# An antibody Fv against the helical face of a plant KH domain

The target was a K Homology (KH) domain-containing protein from flowering plants (Mesangiospermae). Its site was largely helical, with a hydrophobic patch bordered by polar and charged residues.

Target sequence: MYRGSQPAIITSTTVEVVVPRSLVPIIHGEDGACLKQIRQFSDAKITITEPKPGSAETVIIISGTPEQTHAAQSLIQAFVMSERESA

Starting Fv: VH: QVQLQQSAAELARPGASVKMSCKASGYTFENYILHWVKQRPGQGLEWIGYIFLLLGKIEYNQNFKDKTTLTADKSSSTAYMQLNSLTSEDSAVYYCARDKKVLPMGYWGQGTLVTVSA VL: DIVLTQSPASLAVSLGQRATISCRASESPPEDVLSILNWFQQTPGQPPKLLIYGASKLASGVPARFSGSGSGTDFSLNIHPMEEDDTAMYFCQQETVYTATFGGGTKLEIK

Predicted complex (target, then binder):
């Protein structure tokens, strides 16, 4: 009887985060600096999609390991909160 | 208003250790990078390292990795730096500094003077 | 490791004239690492104050007579016109999410 094999898998996941369009400039930051730093701290792949015409929301696509995607989400939330603390 | 209040000056003997603090207020402490910087009298600035509680990250300048220990207490919004095995080369002002968001270092504490003398 | 070399180490400038301070990086950071070049002013007994970030962007509350320029490995801070309050130490700094490094400093004073 053949024993089943366990393949070695590098787990990657994709998380989609829906955000108000008004937050996109905050997440980008000046000259995209905030987004670049979110990428570098999290080591996640991050794409901010073009919102559909007339939509108040857009989707941010985050890919990587679960740890990387969680870090990216935490950073996005922190940057949004930092604007509220400054306003 | 963002404020970084550092602990009082320290006078220590060679071979001792000191632990200084940086109390933060006016912002969500864990959400920002807090740096430590050394300045010997009449000399330039040296980056020691940072702590970033949001991601559980601590980074050290390799020149300070064996000299310093960075810690923080979220509940008191306080960062700490311990200097070990003090020598006269450790006599300096030590600053804490917070990034405005991630970069640049936009908010600075007033500094803690450490004097090491025999 | 990147070394920042400032020149000159000391500079005396007449009131109303132009002061120029140079900062040279020993190498460019890797292309995939975000890096910004900043300038700080420090008067005696005070912590550093951010003047310029990202090579050329003026920090909040900094007078327009301060300006920064440069890219790659060569950067400059300009002060024009020079005023009495500008007597200070000036430091360039390169900062990434992993490290920071400072130039050796330039002492600027009125001639």
């Amino acid at each position: 009887m053949y024993r089943g094999s366990q393949p070695a898998i590098i787990t990657s996941t994709t998380v989609e985060v829906v955000v108000p369009r008004s937050l996109v400039p905050i997440i980008h930051g000046e000259d995209g600096a905030c987004l670049k730093q979110i990428r570098q701290f999290s080591d996640a792949k991050i794409t901010i999609t073009e919102p559909k015409p007339g939509s108040a929301e857009t989707v941010i696509i985050i890919s990587g390991t679960p740890e990387q995607t969680h870090a990216a989400q935490s950073l996005i939330q922190a940057f949004v909160m930092s604007e509220r603390e400054s306003a | 208003q963002v404020q970084l209040q550092q602990s009082a000056a320290e006078l220590a003997r060679p071979g001792a250790s000191v632990k200084m603090s940086c109390k933060a207020s006016g912002y969500t402490f864990e959400n920002y990078i807090l740096h430590w910087v050394k300045q010997r009298p009449g000399q330039g600035l040296e980056w020691i390292g940072y702590i970033f509680l949001l991601l559980g990250k601590i980074e050290y300048n390799q020149n300070f990795k064996d000299k310093t220990t960075l810690t923080a207490d979220k509940s008191s919004s306080t960062a700490y730096m311990q200097l070990n095995s003090l020598t006269s080369e450790d006599s300096a002002v030590y600053y804490c500094a917070r990034d405005k968001k991630v970069l640049p270092m936009g908010y600075w504490g007033q500094g803690t003077l450490v004097t090491v003398s025999a | 490791d990147i070394v920042l070399t400032q020149s000159p180490a000391s500079l005396a400038v007449s009131l109303g004239q132009r002061a120029t301070i140079s900062c040279r990086a020993s190498e460019s950071p890797p292309e995939d690492v975000l890096s910004i070049l900043n300038w700080f002013q420090q008067t005696p007994g005070q912590p550093p104050k951010l003047l310029i970030y990202g090579a050329s962007k003026l920090a909040s509350g900094v007078p327009a007579r301060f300006s920064g320029s440069g890219s790659g490995t060569d950067f400059s801070l300009n002060i024009h016109p020079m005023e009495e309050d500008d007597t200070a130490m000036y430091f360039c700094q390169q900062e990434t999410v992993y490290t920071a490094t400072f130039g050796g400093g330039t002492k600027l004073e009125i001639k």

All structures and binding effects here are model predictions, and experiments might show otherwise. Residues are numbered sequentially along each chain, without an antibody numbering scheme.

In the starting model, VH CDR-H2 covered target Phe41, Ala71 and Leu75, while CDR-H3 reached Phe79 and Glu83. VL lay along target Lys36, Gln37 and Gln40 and met the loop residues Glu30 and Asp31. Each mutant was compared with the parent sequence, meaning the best design up to that point.

## VH F52V

Built from the starting Fv, this mutant was predicted to be a far weaker binder. VH Phe52 had rested against target Phe41 and Leu75, whereas with valine the Fv could not be placed reliably. The small, branched side chain probably could not fill the space left by the ring.

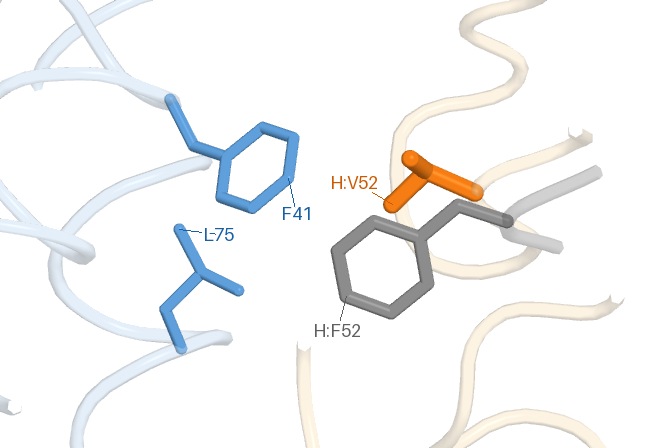
VH F52V beside target Phe41 and Leu75, with the old side chain gray, the new one orange and target residues blue. The close-ups each come from a single predicted structure, whose polar contacts are dashed; the text counts only contacts that most of the models share.

## VH L55M

L55M was expected to improve binding, and it entered the parent sequence. In CDR-H2, methionine touched the same target residues as leucine: Phe41, Ala71 and Leu75. Elsewhere, VL Glu31 gained a backbone hydrogen bond to target Lys36, and VL Leu34 reached target Ala33. A more flexible hydrophobic side chain may have let the Fv settle differently.

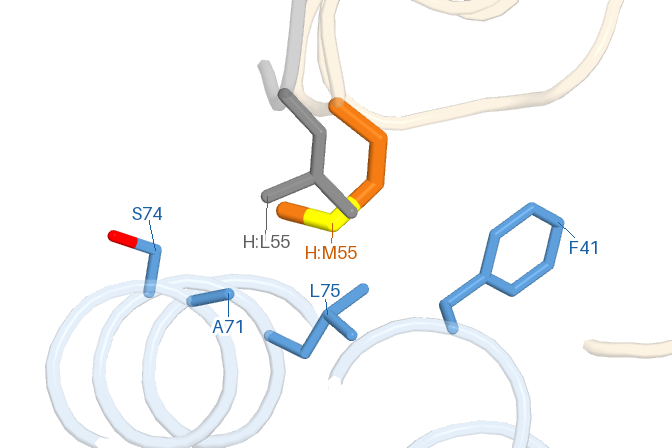
VH L55M with target Phe41, Ala71, Ser74 and Leu75.

## VH F52W and K101T

Predicted affinity fell sharply with this pair, and no dependable binding pose emerged. Tryptophan enlarged the ring facing target Phe41 and Leu75. Threonine replaced a CDR-H3 lysine that had lain against target Cys34, Phe79 and Ser82 and formed a salt bridge with Glu83. Crowding, loss of charge or both could have been responsible.

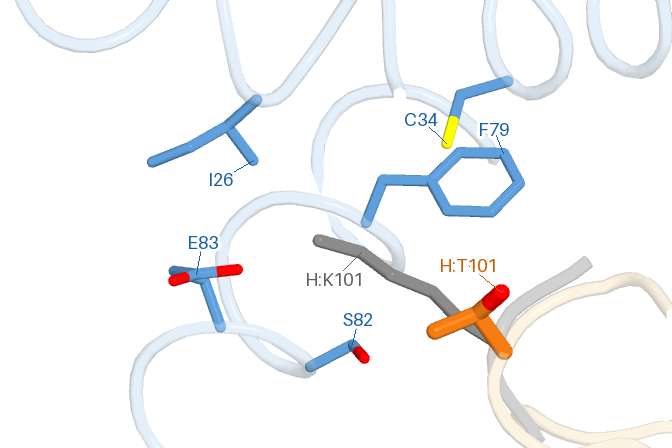
VH K101T, laid onto the earlier pose, with target Cys34, Phe79, Ser82 and Glu83.

## VH I33P

The model marked I33P as probably a worse binder. Isoleucine in CDR-H1 had pressed against target Phe41, which proline only grazed. VH Leu103 picked up target Gln37, but VL Tyr53 lost its hydrogen bond and packing with target Glu30. Proline's short reach and constrained backbone may both have mattered.

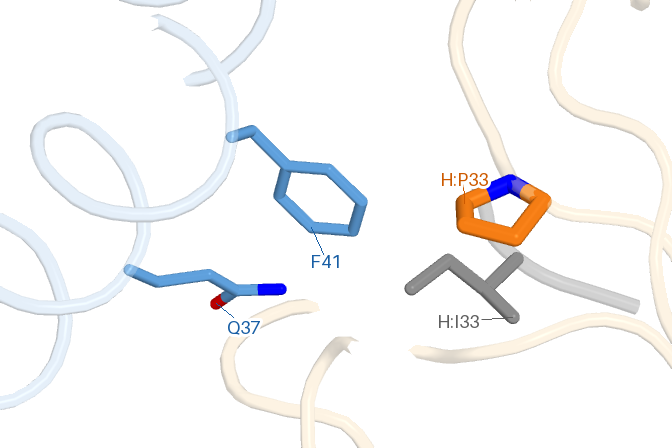
VH I33P near target Gln37 and Phe41.

## VH Y32H and VL E95Q

Together these swaps stabilized the modelled complex, and both were carried forward. In CDR-H1, histidine kept tyrosine's hydrogen bond to target Ser82 but gave up the packing there and the bond to Glu85. VL position 95, in CDR-L3, had no lasting target contact before or after. The contacts did not explain the gain, although removing a negative charge might suit a site with several acidic residues.

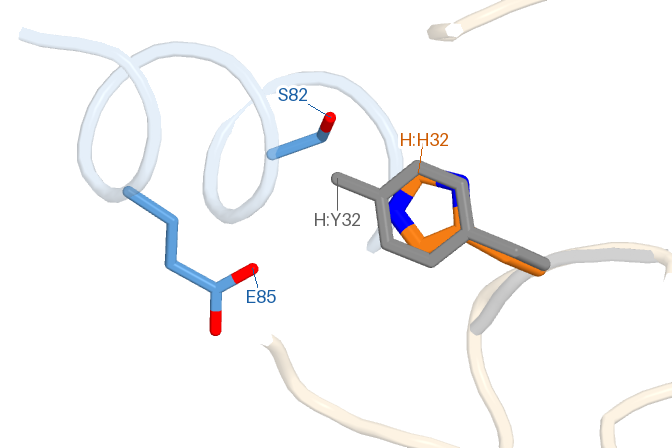
VH Y32H with target Ser82 and Glu85.

## VH L54Y

Made from the new parent sequence, L54Y was computed to bind far more weakly. The CDR-H2 leucine had fitted against target Ser74 and Leu75, and the mutant had no trustworthy placement. A long, rigid phenol was perhaps too bulky to lie against this helix.

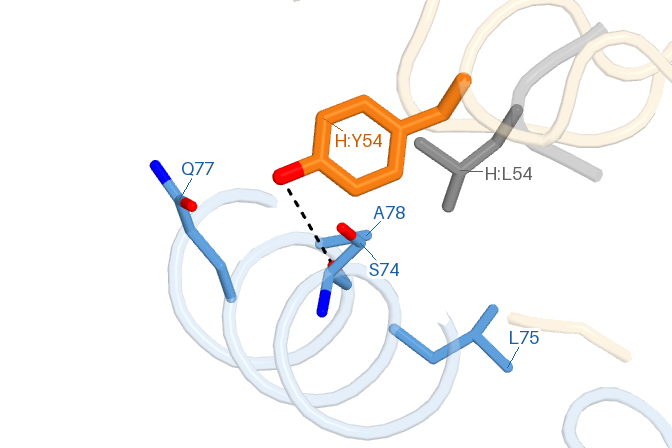
VH L54Y beside target Ser74, Leu75, Gln77 and Ala78.

## VH M55L and G56D

This pair was expected to strengthen binding, and the mutant became the parent sequence. The restored leucine covered target Phe41, Ala71 and Leu75, as methionine had. Neither glycine nor aspartate next door held a steady target contact, and VH His32 lost its hydrogen bond to target Ser82, so the contacts left the gain unexplained. Aspartate may have influenced the shape of CDR-H2, but it was never tested alone.

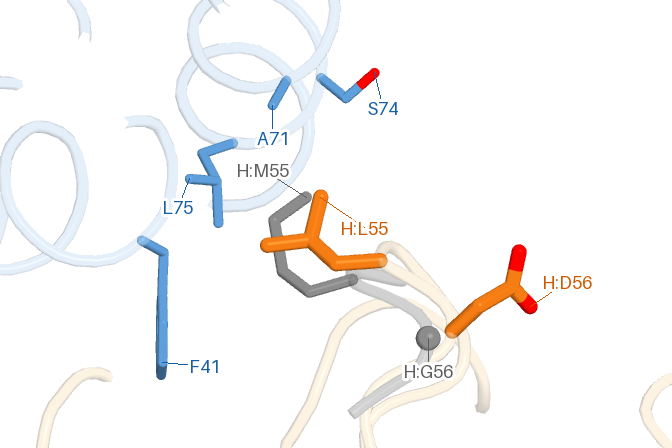
VH M55L and G56D with target Phe41, Ala71, Ser74 and Leu75.

## VH Y27D and K57E

Computed affinity dropped steeply, leaving the pose uncertain. VH Tyr27 in CDR-H1 had only brushed target Glu85, while VH Lys57 in CDR-H2 had leaned on target Phe41. Aspartate may have repelled Glu85, and glutamate offers an aromatic ring less hydrocarbon than lysine does, but the two effects could not be separated.

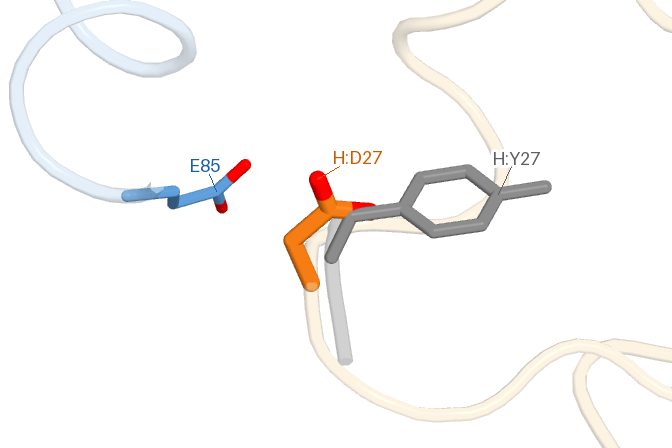
VH Y27D, superimposed on the earlier pose, near target Glu85.

## VH Y27F and F52Y

This mutant was judged by the model to be a much worse binder. VH Phe27 still skimmed target Glu85, and VH Tyr52 still met Phe41 and Leu75. However, VH Val102 lost target Ala33 and Cys34, and VL Glu31 lost its bond to target Lys36, although VH Leu103 gained target Gln37. A hydroxyl on the hydrophobic patch may have shifted the Fv, though Y27F could also have contributed.

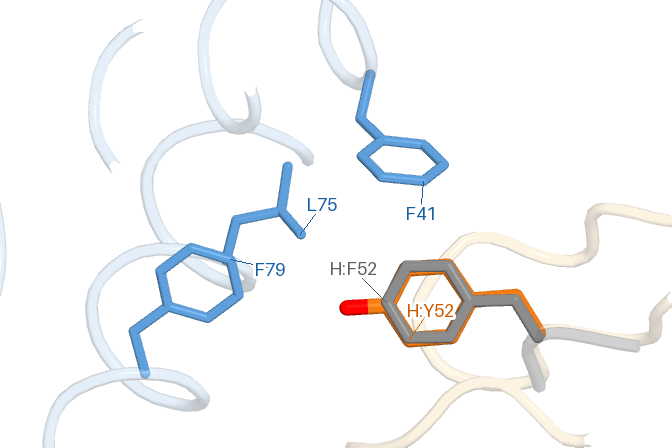
VH F52Y with target Phe41, Leu75 and Phe79.

## VH I33Y and K101Q

These swaps greatly destabilized the predicted complex, which had no well-defined arrangement. Tyrosine added bulk where VH Ile33 had met target Phe41. Glutamine kept much of the length that VH Lys101 had laid against target Cys34 and Phe79, but lacked the charge for a salt bridge with Glu83. Either change might have been enough.

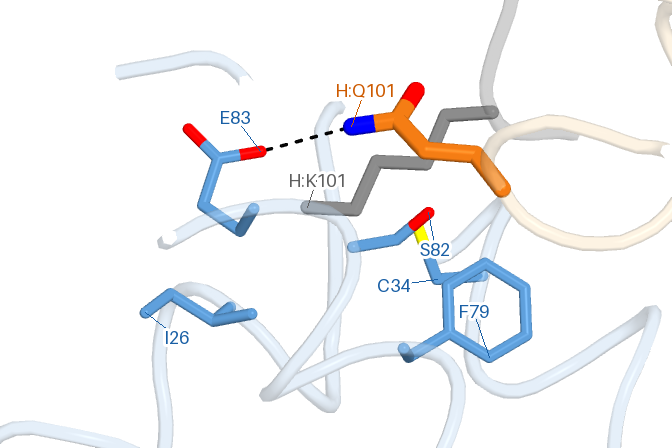
VH K101Q with target Ile26, Cys34, Phe79, Ser82 and Glu83.

## VH Y27I and VL D32L

Compared with the parent sequence, this mutant was by far the weaker predicted binder. It could not be positioned with confidence. VH Tyr27 had made only glancing contact with target Glu85, and VL Asp32 in CDR-L1 had formed a backbone hydrogen bond to target Gln40. Such sparse contacts suggested an indirect cause, perhaps altered loop shape.

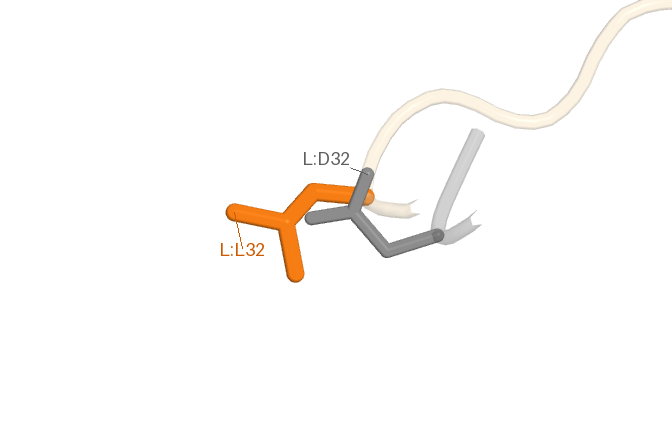
VL D32L, with no target residue close enough to be drawn.

## VH K100H

K100H was expected to weaken binding. The CDR-H3 lysine had scarcely reached target Ser82, and histidine made no persistent contact. VH His32 regained its bond to Ser82, but VH Val102 came away from target Ala33 and Cys34, and VL Tyr53 lost its packing with target Glu30. The lysine may have helped to position its loop.

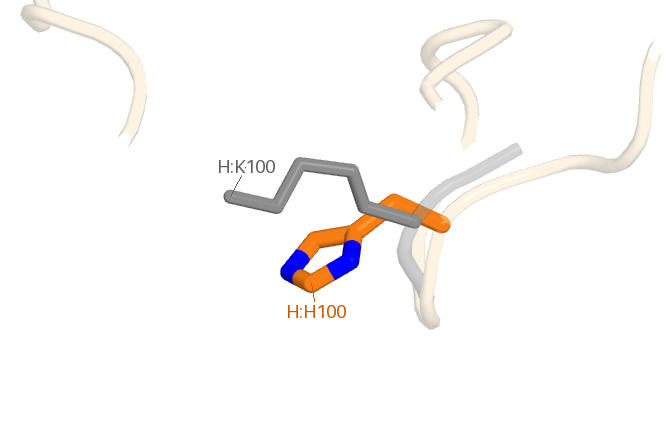
VH K100H, with no target residue within drawing distance.

## VH F52V and VL L34N

Predicted affinity was far lower, and no reliable pose was found. VL Leu34 in CDR-L1 had lain across target Ala33, Lys36 and Gln37, with a backbone hydrogen bond to Gln40. Polar asparagine would probably pack less well there. However, F52V alone had already been very damaging, so the cost of L34N remained unknown.

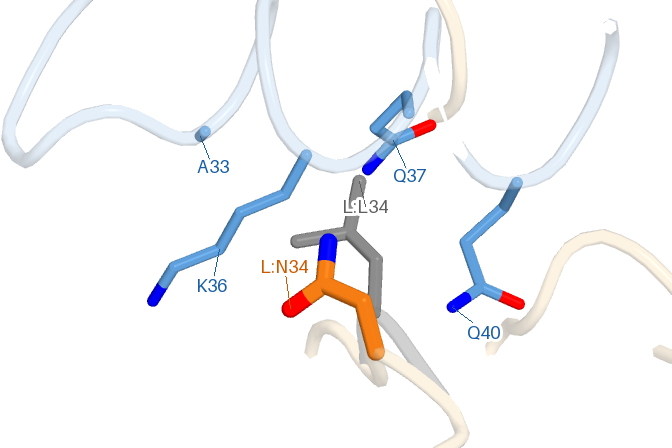
VL L34N with target Ala33, Lys36, Gln37 and Gln40.

## VH K100I and VL V97M

The prediction pointed to a poorer binder. VH Ile100 stayed at the fringe of target Ser82, while VL Met97 in CDR-L3 kept target Gln40 and Phe41 but lost Gln37. VH Val102 traded target Ala33 and Cys34 for Phe41. VH His32 recovered its bond to target Ser82, and VL Glu31 lost its bond to target Lys36. Either swap could have nudged CDR-H3 out of place.

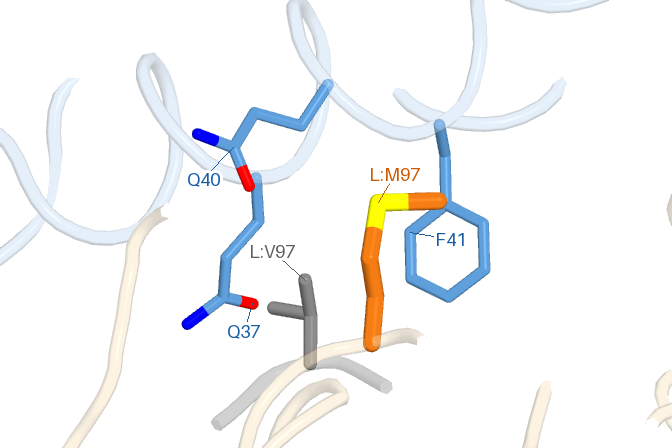
VL V97M beside target Gln37, Gln40 and Phe41.

## VH Y50W and L54W

Two tryptophans in CDR-H2 severely destabilized the computed complex and left its geometry unresolved. VH Tyr50 had lightly touched target Phe41, and VH Leu54 had sat against target Ser74 and Leu75. Like L54Y, this suggested little room for a ring at position 54, although Y50W may have shared the blame.

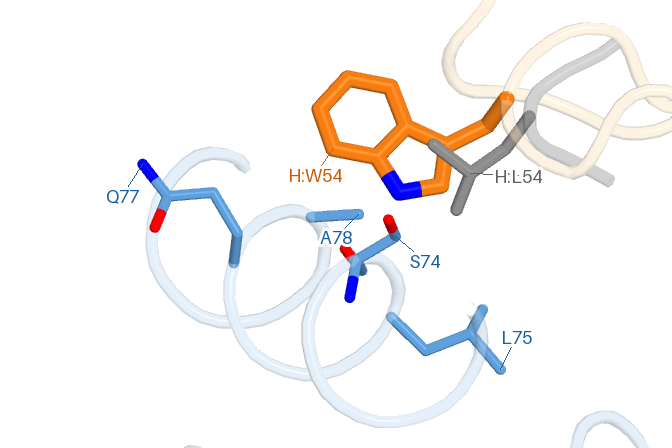
VH L54W with target Ser74, Leu75, Gln77 and Ala78.

## VH L54I and K101V

This mutant was modelled as a weaker binder than the parent sequence. VH Ile54 kept target Ser74 but lost Leu75. VH Val101 touched target Ala78 and Phe79, giving up Cys34 and the Glu83 salt bridge. VH Val102 moved from target Ala33 and Cys34 to Phe41, VH Leu103 gained target Gln37, and VH Thr28 lost target Met81. The new packing apparently did not make up for the losses.

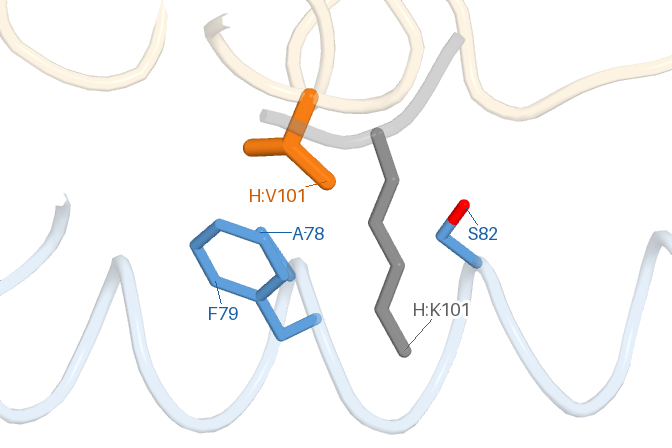
VH K101V, with the old binder laid onto the new pose, near target Ala78, Phe79 and Ser82.

## VL D32F

D32F was expected to weaken binding greatly. Aspartate had provided a backbone hydrogen bond to target Gln40, and phenylalanine yielded no credible pose. This single swap showed that the side chain mattered to the prediction despite its lack of direct packing. A small, charged residue may have supported the CDR-L1 conformation that presented the bond.

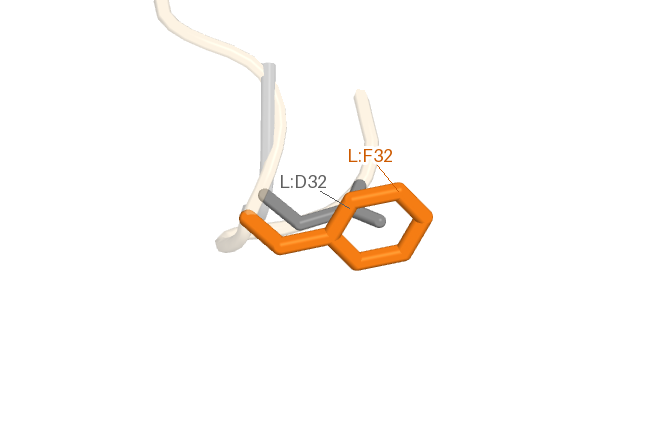
VL D32F, with no target residue near enough to appear.

## VL D32V and K57Y

Computed affinity fell far below that of the parent sequence, and the Fv adopted a different pose. VL Val32 made a backbone hydrogen bond to target Gln77 instead of Gln40. VL Lys57 in CDR-L2 had formed salt bridges with target Glu30 and Asp31, whereas tyrosine lay against target Pro66 and His70. Losing one or both charged residues probably released VL from its original position.

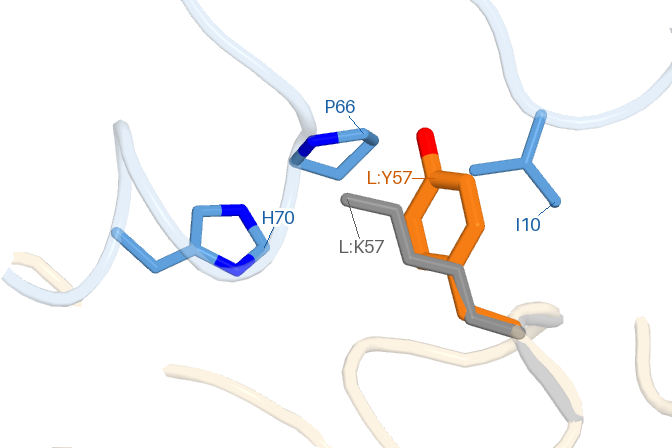
VL K57Y, with the old binder laid onto the new pose, near target Ile10, Pro66 and His70.

## The resulting design: VH Y32H, VH G56D and VL E95Q

The best design overall was: VH: QVQLQQSAAELARPGASVKMSCKASGYTFENHILHWVKQRPGQGLEWIGYIFLLLDKIEYNQNFKDKTTLTADKSSSTAYMQLNSLTSEDSAVYYCARDKKVLPMGYWGQGTLVTVSA VL: DIVLTQSPASLAVSLGQRATISCRASESPPEDVLSILNWFQQTPGQPPKLLIYGASKLASGVPARFSGSGSGTDFSLNIHPMEEDDTAMYFCQQQTVYTATFGGGTKLEIK

It was predicted to bind far better than the starting Fv, with a confidently modelled interface. VH position 55 had returned to leucine, leaving three swaps. None of them made a steady target contact in the final model, so their benefit was presumably indirect.

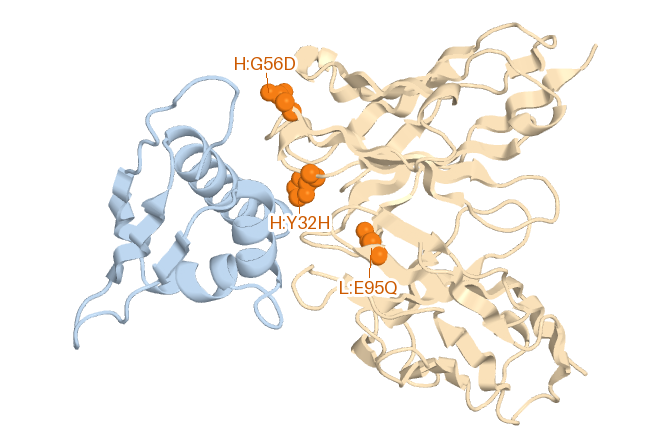
The final complex, with the target pale blue, the binder pale orange and side chains that differ from the start as orange spheres.

## What the predictions favored

The predictions favored close hydrophobic cover over target Phe41 and Leu75, supplied by VH Ile33, Phe52, Leu54 and either leucine or methionine at position 55. VH Val102, VL Leu34 and VL Val97 extended the packing along the target helix from Ala33 to Phe41. Loss of the VH Val102 contacts with target Ala33 and Cys34 repeatedly accompanied weaker predicted binding.

At the acidic rim, the preferred designs paired VH Lys101 with target Glu83 and VL Lys57 with target Glu30 and Asp31, although neither lysine was swapped alone. VH Thr28 and VL Tyr53 added hydrogen bonds to target Glu85 and Glu30, respectively. VL Asp32 and VH Lys100 were also worth keeping, possibly for loop shape.

The clearest things to avoid were valine at VH 52, a bulky aromatic ring at VH 54, proline at VH 33, histidine at VH 100 and a hydrophobic residue at VL 32. Paired swaps also argued, less directly, against enlarging VH Phe52 or removing the salt-bridging lysines.